The starting design is a nanobody modeled against a bacterial target, immunity protein 27 of a polymorphic toxin system, with all three CDR loops touching the target. Every structure here is computed, and every verdict on binding is a prediction drawn from the modeled interface, not a measurement.

Target: MNSNMIDHSEVEIAGRWIEADGKIRPDEACHRIEQLTEKHLTQIVNSPIGGDWEILYRDPSDGRYWEKTYPQGEMQGGGPPCLRAIDIAEARSKYDVAGS

Starting nanobody: QVQLQESGGGLVQAGGSLRLSCAASGRTSNIYAMGWFRQAPGKEREFVAAVNGIGGSTYYADSVKGRFTISRDNAKNTVFLQMNSLKPEDTAVYYCAGSPFGGDQYGPEDYKYWGKGTQVTVSS

Computed backbone of the complex, before any changes:
Amino acid sequence: MNSNMIDHSEVEIAGRWIEADGKIRPDEACHRIEQLTEKHLTQIVNSPIGGDWEILYRDPSDGRYWEKTYPQGEMQGGGPPCLRAIDIAEARSKYDVAGS
Amino acid sequence: QVQLQESGGGLVQAGGSLRLSCAASGRTSNIYAMGWFRQAPGKEREFVAAVNGIGGSTYYADSVKGRFTISRDNAKNTVFLQMNSLKPEDTAVYYCAGSPFGGDQYGPEDYKYWGKGTQVTVSS
């Protein structure tokens, strides 16, 4: 099984910052999100409003849509990433998928 | 795959100014923070300036505060370094760097993507 796969039961992968030696570092979920968005998920489009900070992906293995956002963006260091499954209605509404 | 391309380096007299640009291409959605490092001959690569994504927080090395300004055009995936009041000790190869994560990232080990560098030479 490829470690870059997402189980069908998963609907959210939420990163967190870890503080070590006065420095903010990504946790394992942050690294997993980075690997999934780089090596597994297909990038579709950025949000018209959120730009680079709200990005729609599609999982080619099961066709689900995922968005990467930064829900705690005001946090020191700009907040950790979060990858959340969304349905096609939300994908079309928020990301203008029909025009792609 | 992310590619970073620096431009704007060159030869300048002490007291002069240069503006460096760094354009990101490829999977630019994997870049949250962008920054500049520099390396003079025989020295370790050192932090110069960085800017985070959301919020746009900027950070500077003490040696360049007040003289250098980092800025970012998120729509064009480009970061700039305006370098004023240049000194001979600013002579170095300047590298653009990108990280998929935010934070107070001052070390080169915190950055994943690197440009090939652009030479800045400040004559006395």

Residues are numbered sequentially along each chain. In CDR1, Arg27 and Asn30 hydrogen-bond to Thr37 on a target helix. Nanobody Tyr32 and Ile54 lie against the target's loop aromatics Trp53 and Tyr70. In CDR3, Phe101 nestles among target Trp17, Pro26, Cys30, His31 and Glu34. Further along CDR3, Glu109 pairs with target Lys23, Asp110 with Lys23 and Arg25, and Lys112 with Glu34 and Glu38.

The first trial, Asn30Gln, gives a predicted gain. Glutamine keeps the hydrogen bond to target Thr37, adds one to the Glu34 backbone and rests against Thr37 and Glu38, so its extra methylene probably helps it reach the helix. Elsewhere, nanobody Asn74 leaves target Trp53, and Asp110 loses its salt bridge to target Arg25. This variant becomes the parent sequence, the best design so far, on which the next mutations are made and judged.

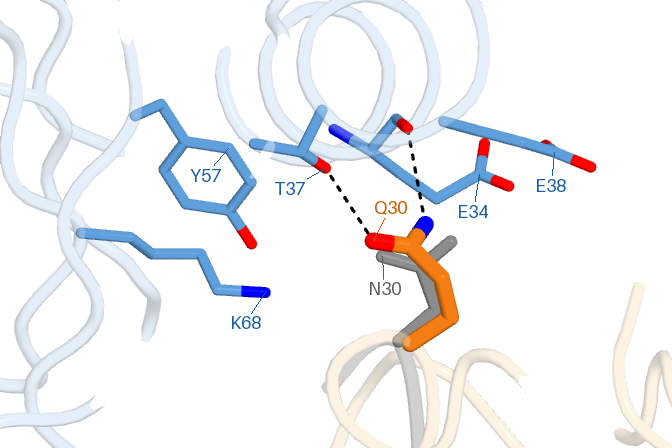
Asn30Gln, with the old side chain gray, the new one orange and target residues, including Glu34, Thr37 and Glu38, blue. Throughout, dashed lines are the polar contacts of just the one model drawn; a bond that most other predictions lack is treated as absent in the text.

Pro100Phe/Gly103Phe is computed to be strongly unfavorable. In the parent sequence, Pro100 touches target Glu34, and Gly103 makes a main-chain hydrogen bond with target Gly77. The variant cannot be placed reliably, so its contacts are unknown. A ring at 103 may crowd that close approach of backbones, although the trial does not separate the two mutations.

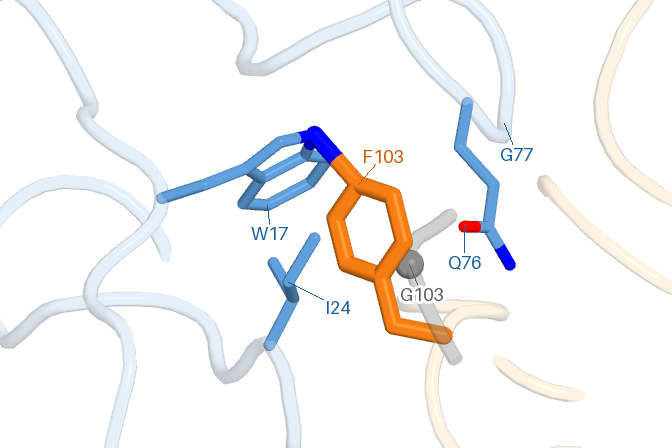
Gly103Phe with target Trp17, Ile24, Gln76 and Gly77.

Tyr32Val/Pro100Phe brings a predicted gain. Phe100 covers target Ile33 as well as Glu34, plausibly burying more nonpolar surface on the helix. Val32 gives up the tyrosine's packing against target Trp53, Tyr70 and Gly78, and only grazes Tyr70. Among other adjustments, nanobody Arg27 gains a hydrogen bond to the target's Leu41 backbone. Neither mutation can claim the gain alone, and both join the parent sequence.

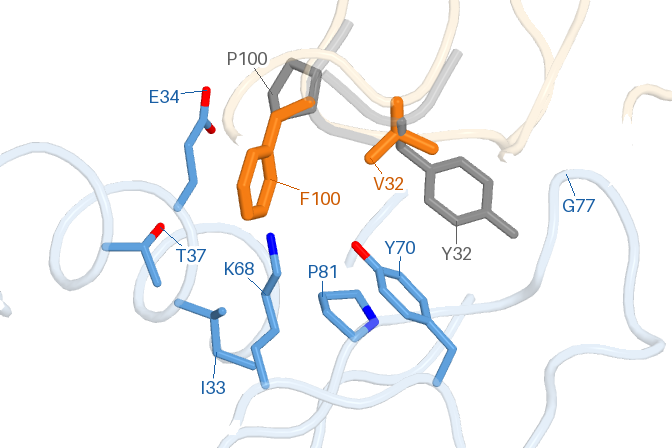
Tyr32Val/Pro100Phe with target Ile33, Glu34 and Tyr70.

Asp104Leu is computed to be favorable. The aspartate's hydrogen bond to target Gln76 gives way to leucine packing against Ile24 on a target strand, and nanobody Phe101 picks up target Pro81. A hydrophobic contact may be worth more here than a bond from a carboxylate, which is costly to strip of water. Leu104 is carried forward.

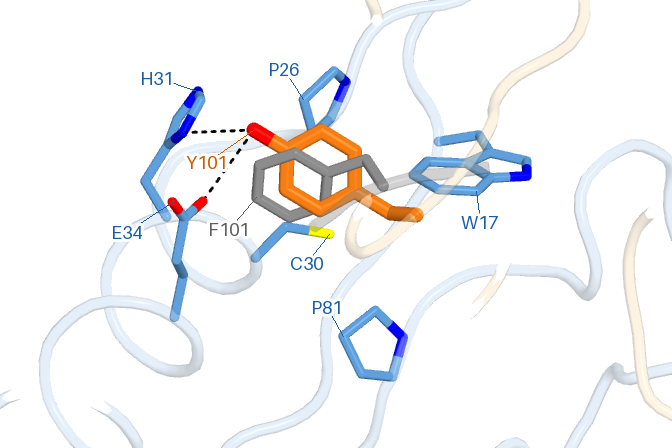
Phe101Tyr with target Trp17, Pro26, Cys30, His31 and Glu34.

That ordering needs care, because two trials come between Tyr32Val/Pro100Phe and Asp104Leu, and both are judged against the parent sequence that still has Asp104. The earlier, Arg27His/Phe101Tyr, produces a large predicted loss, with no dependable bound model. Histidine may be too short to replace the arginine's hydrogen bonds to the target backbone at Thr37, Glu38 and Leu41, while tyrosine brings a hydroxyl into the close surroundings of Phe101. Either could be responsible.

The other, Gly102Tyr/Lys112His, is computed to be highly unfavorable, and its binding geometry is unresolved. Gly102 only brushes target Trp17, Gln76 and Gly77, but that need not mean there is room for a ring. Histidine, shorter and mostly neutral, is unlikely to preserve the salt bridges from Lys112 to target Glu34 and Glu38.

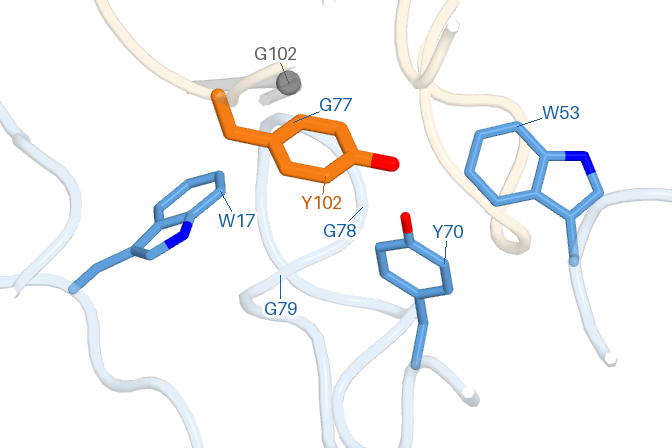
Gly102Tyr with target Trp17, Trp53, Tyr70 and Gly77.

Neither pair is kept, so once Asp104Leu is accepted, the parent sequence carries Gln30, Val32, Phe100 and Leu104.

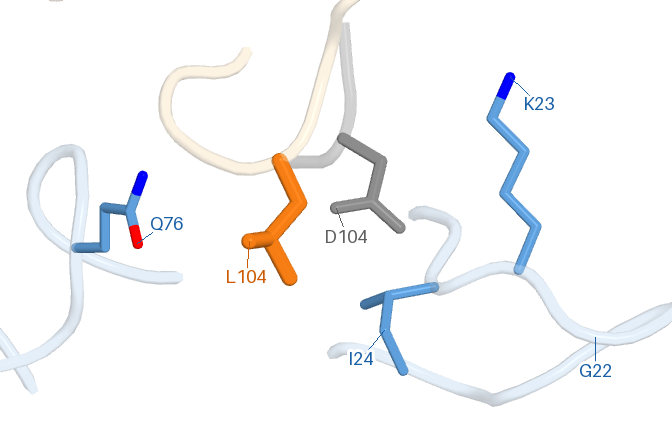
Asp104Leu with target Lys23, Ile24 and Gln76.

Gln30Asn/Lys112Ile leads to a large predicted loss, and no trustworthy complex emerges. The first mutation reverses an earlier gain, and the second removes the charge that pairs with target Glu34 and Glu38. Both plausibly loosen the hold on the same helix.

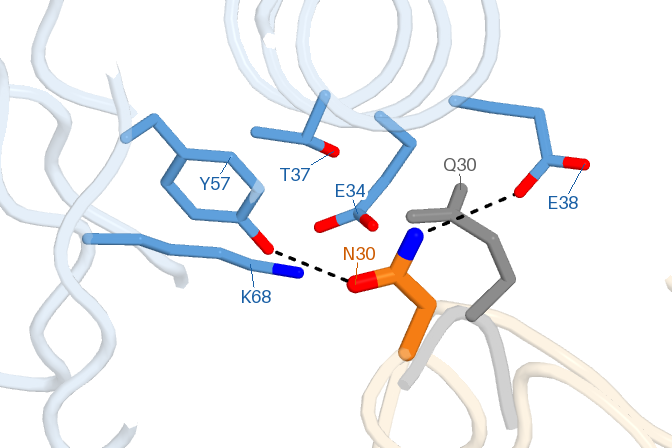
Gln30Asn with target Glu34, Thr37 and Glu38.

For Gln30Ser/Phe100Arg, the predicted loss is large and the nanobody's placement uncertain. Serine probably cannot span the distance that glutamine covers to target Glu34, Thr37 and Glu38. Arginine might seem a partner for Glu34, but it also replaces the ring lying on the target's nonpolar Ile33.

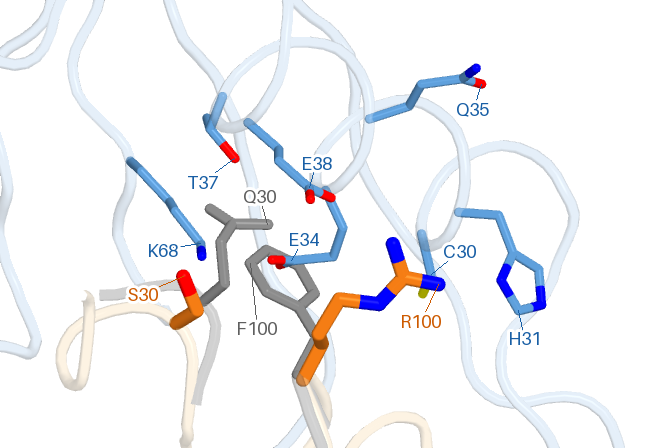
Gln30Ser/Phe100Arg with target Glu34, Thr37 and Glu38.

Phe100Gly is computed to be unfavorable. Glycine loses target Ile33 and scarcely reaches Glu34. As a single mutation, it isolates the value of Phe100 over glycine, which likely comes from packing on the helix, though a floppier loop could also contribute to the loss.

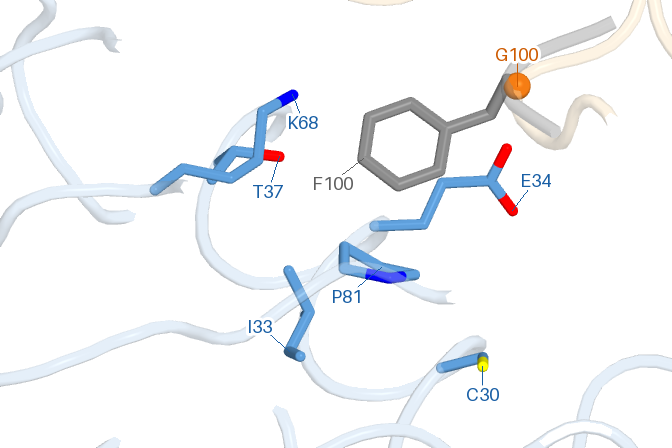
Phe100Gly with target Cys30, Ile33 and Glu34.

Phe101Leu causes a large predicted loss. The phenyl ring sits among target Trp17, Pro26, Cys30, His31, Glu34 and Pro81, whereas the leucine variant finds no convincing fit. Hydrophobicity alone seems insufficient here, and the ring's size and flat shape probably matter.

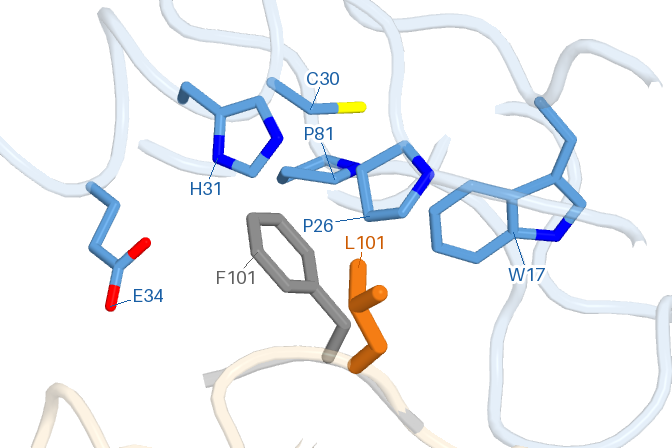
Phe101Leu, laid onto the earlier design's pose, with target Trp17, Pro26, His31 and Pro81.

Phe101His is computed to be strongly unfavorable, without a reliable bound structure. Histidine is flat but smaller and more polar, which may suit target Trp17 and the nearby prolines poorly. Read alongside leucine, it suggests that this site needs a ring that is both aromatic and nonpolar.

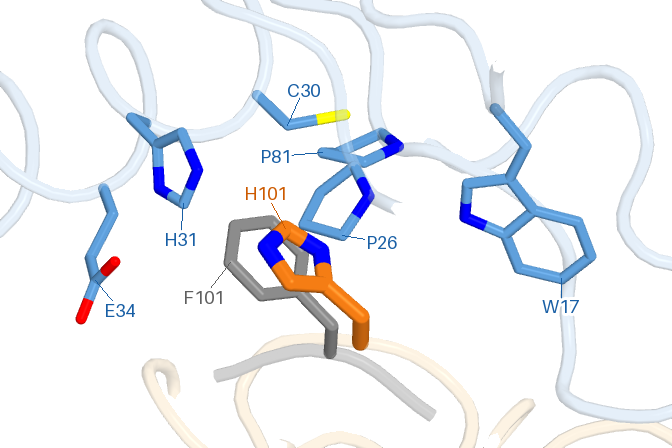
Phe101His with target Trp17, Pro26, His31 and Pro81.

Leu104Val/Tyr113Leu results in a large predicted loss, and its contacts cannot be assigned. Valine may fall short of target Ile24. Tyr113 has only glancing contact with target Glu34 and Glu38, so the interface says little about any cost of replacing it.

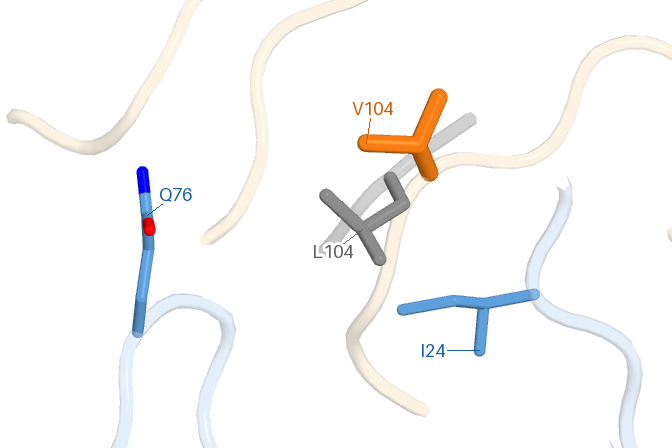
Leu104Val with target Ile24 and Gln76.

With Phe100Lys/Tyr113Lys comes a large predicted loss and no settled binding mode. Both positions lie near target Glu34, yet adding positive charge beside an acid does not guarantee a useful salt bridge. Removing the ring from target Ile33 is one likely cost.

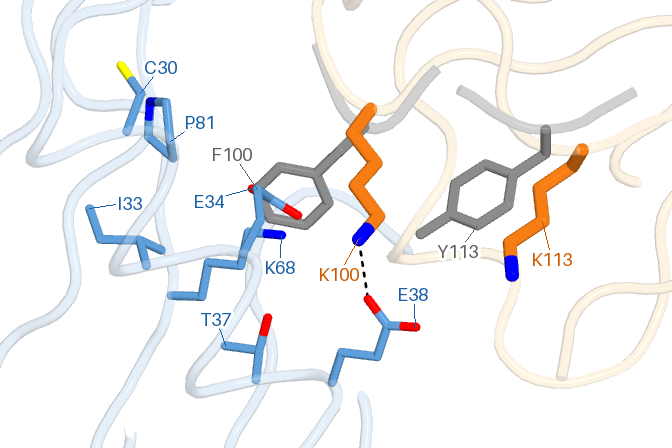
Phe100Lys/Tyr113Lys with target Ile33, Glu34 and Glu38.

Ile54Val/Phe101Tyr is computed to be highly unfavorable. Val54 keeps target Trp53 and Tyr70 while exchanging Asp52 for Gly78. Tyr101 retains most of the phenylalanine's neighbors, loses target Pro81, and hydrogen-bonds to target His31, Glu34 and the Cys30 backbone. Nanobody Arg27 also lets go of target Leu41. These contacts do not readily explain so large a loss, though the new bonds may fail to repay the burial of a hydroxyl.

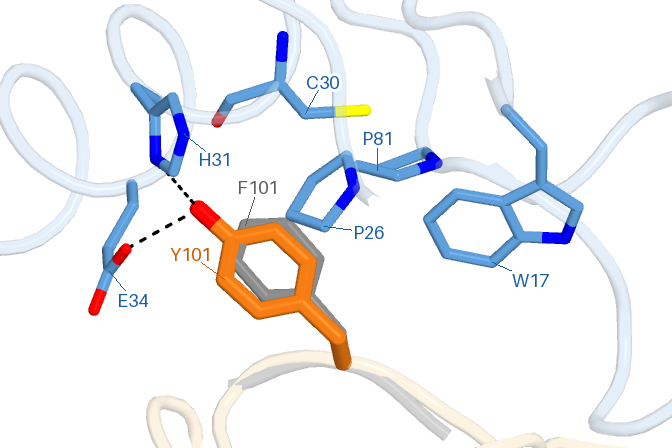
Phe101Tyr with target Cys30, His31, Glu34 and Pro81.

Phe100Trp/Asp110Ser shows a large predicted loss and cannot be positioned with confidence. In the current parent sequence, Asp110 again bridges both target Lys23 and Arg25, a charge pairing that serine cannot supply. Tryptophan may also be too bulky against the helix.

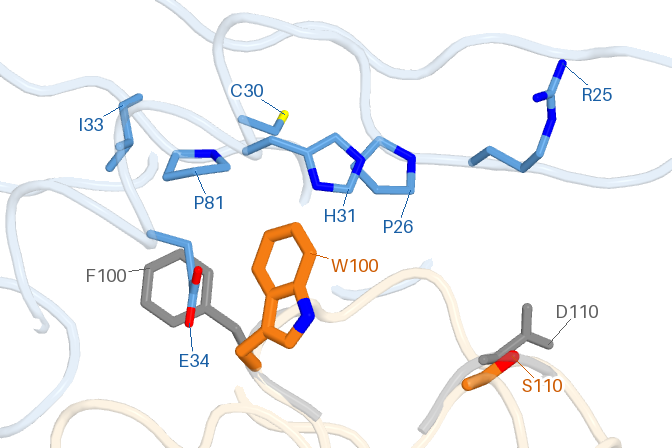
Phe100Trp/Asp110Ser with target Arg25, Ile33 and Glu34.

Asn52Gln/Tyr113Glu is computed to be very unfavorable, leaving no credible complex to inspect. Nanobody Asn52 rests against target Gly77 in the parent sequence, where a longer side chain may not fit. Glutamate at 113 could be repelled by target Glu34 and Glu38.

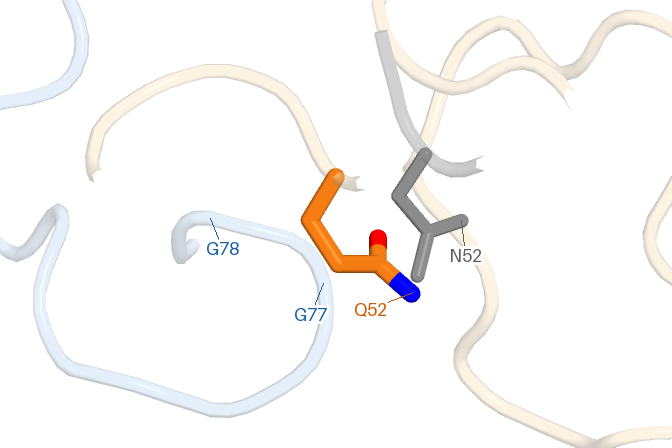
Asn52Gln with target Gly77 and Gly78.

Gln30Glu yields a large predicted loss, with the bound arrangement undetermined. Glutamate has nearly the same shape as glutamine, but it cannot donate a hydrogen bond to the target's Glu34 backbone, and it brings negative charge toward an acidic helix. Position 30 appears to need the neutral amide as well as the length.

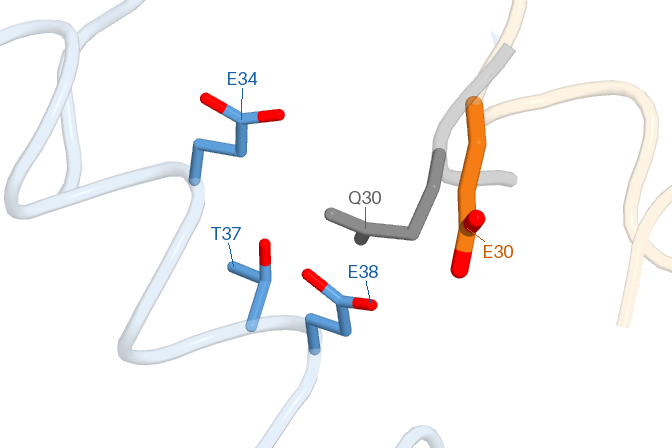
Gln30Glu with target Glu34, Thr37 and Glu38.

Gly102Leu/Asp110Phe is computed to be strongly unfavorable. Leu102 meets target Tyr70 and Gly78, and Phe110 lies against target Trp17, Ile24, Arg25 and Pro26. However, the aspartate's salt bridges vanish and the nanobody shifts, so that Gln30 no longer packs against target Thr37, nor Phe101 against Glu34. The new packing seems to come at the expense of better contacts.

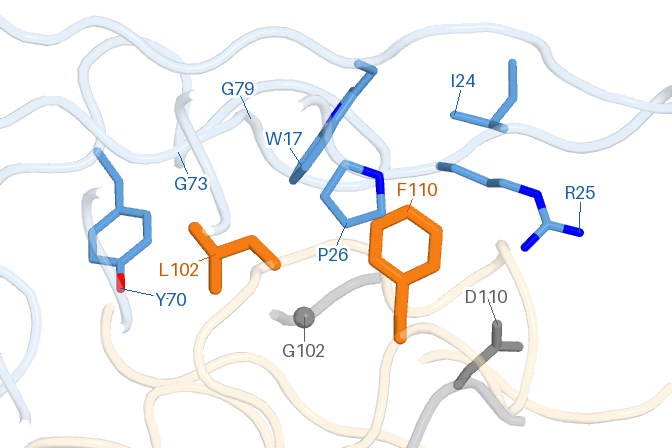
Gly102Leu/Asp110Phe with target Trp17, Ile24, Arg25, Pro26 and Tyr70.

Phe100Lys/Leu104Ser gives a large predicted loss and no well-defined complex. Polar side chains replace those covering target Ile33 and Ile24, probably sacrificing both hydrophobic contacts.

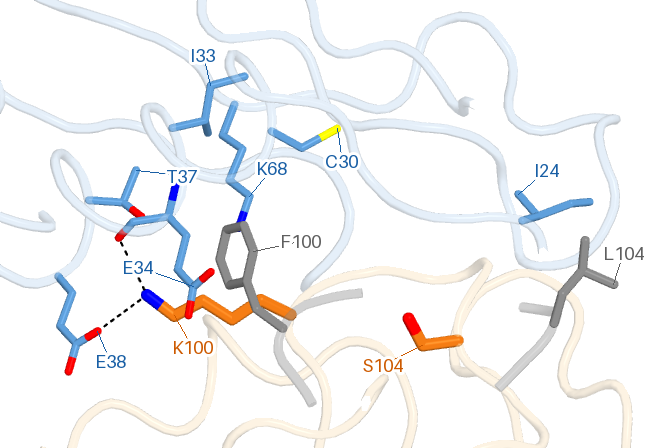
Phe100Lys/Leu104Ser with target Ile24, Ile33 and Glu34.

The best design overall is Asn30Gln/Tyr32Val/Pro100Phe/Asp104Leu, with a large predicted gain over the start and a confidently modeled interface.

Final nanobody: QVQLQESGGGLVQAGGSLRLSCAASGRTSQIVAMGWFRQAPGKEREFVAAVNGIGGSTYYADSVKGRFTISRDNAKNTVFLQMNSLKPEDTAVYYCAGSFFGGLQYGPEDYKYWGKGTQVTVSS

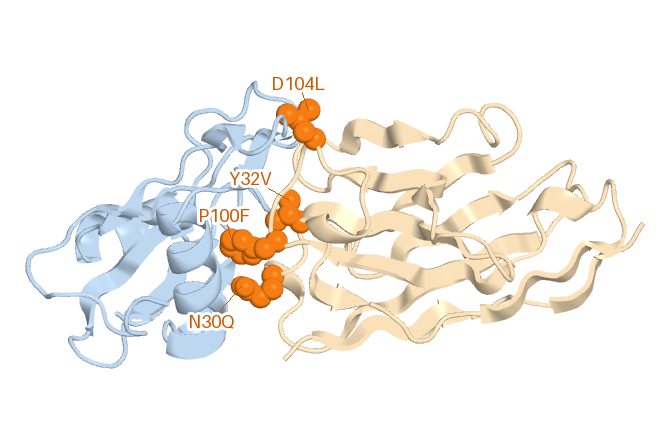
The final complex, with the target pale blue, the nanobody pale orange and the side chains that differ from the start as orange spheres.

Against this target, the predictions favor a binder that grips the helix with a long neutral amide, Gln30, and two nonpolar rings, Phe100 and Phe101. They also favor leucine at 104 against target Ile24. Single mutations support each of these choices, whereas Val32 is accepted only alongside Phe100. Paired mutations suggest, less firmly, keeping an acid at 110 for target Lys23 and Arg25, a lysine at 112 for target Glu34 and Glu38, and glycines at 102 and 103. The predictions argue against negative charge at binder position 30, replacing Phe101, stripping the ring from 100, and trading established salt bridges for extra bulk.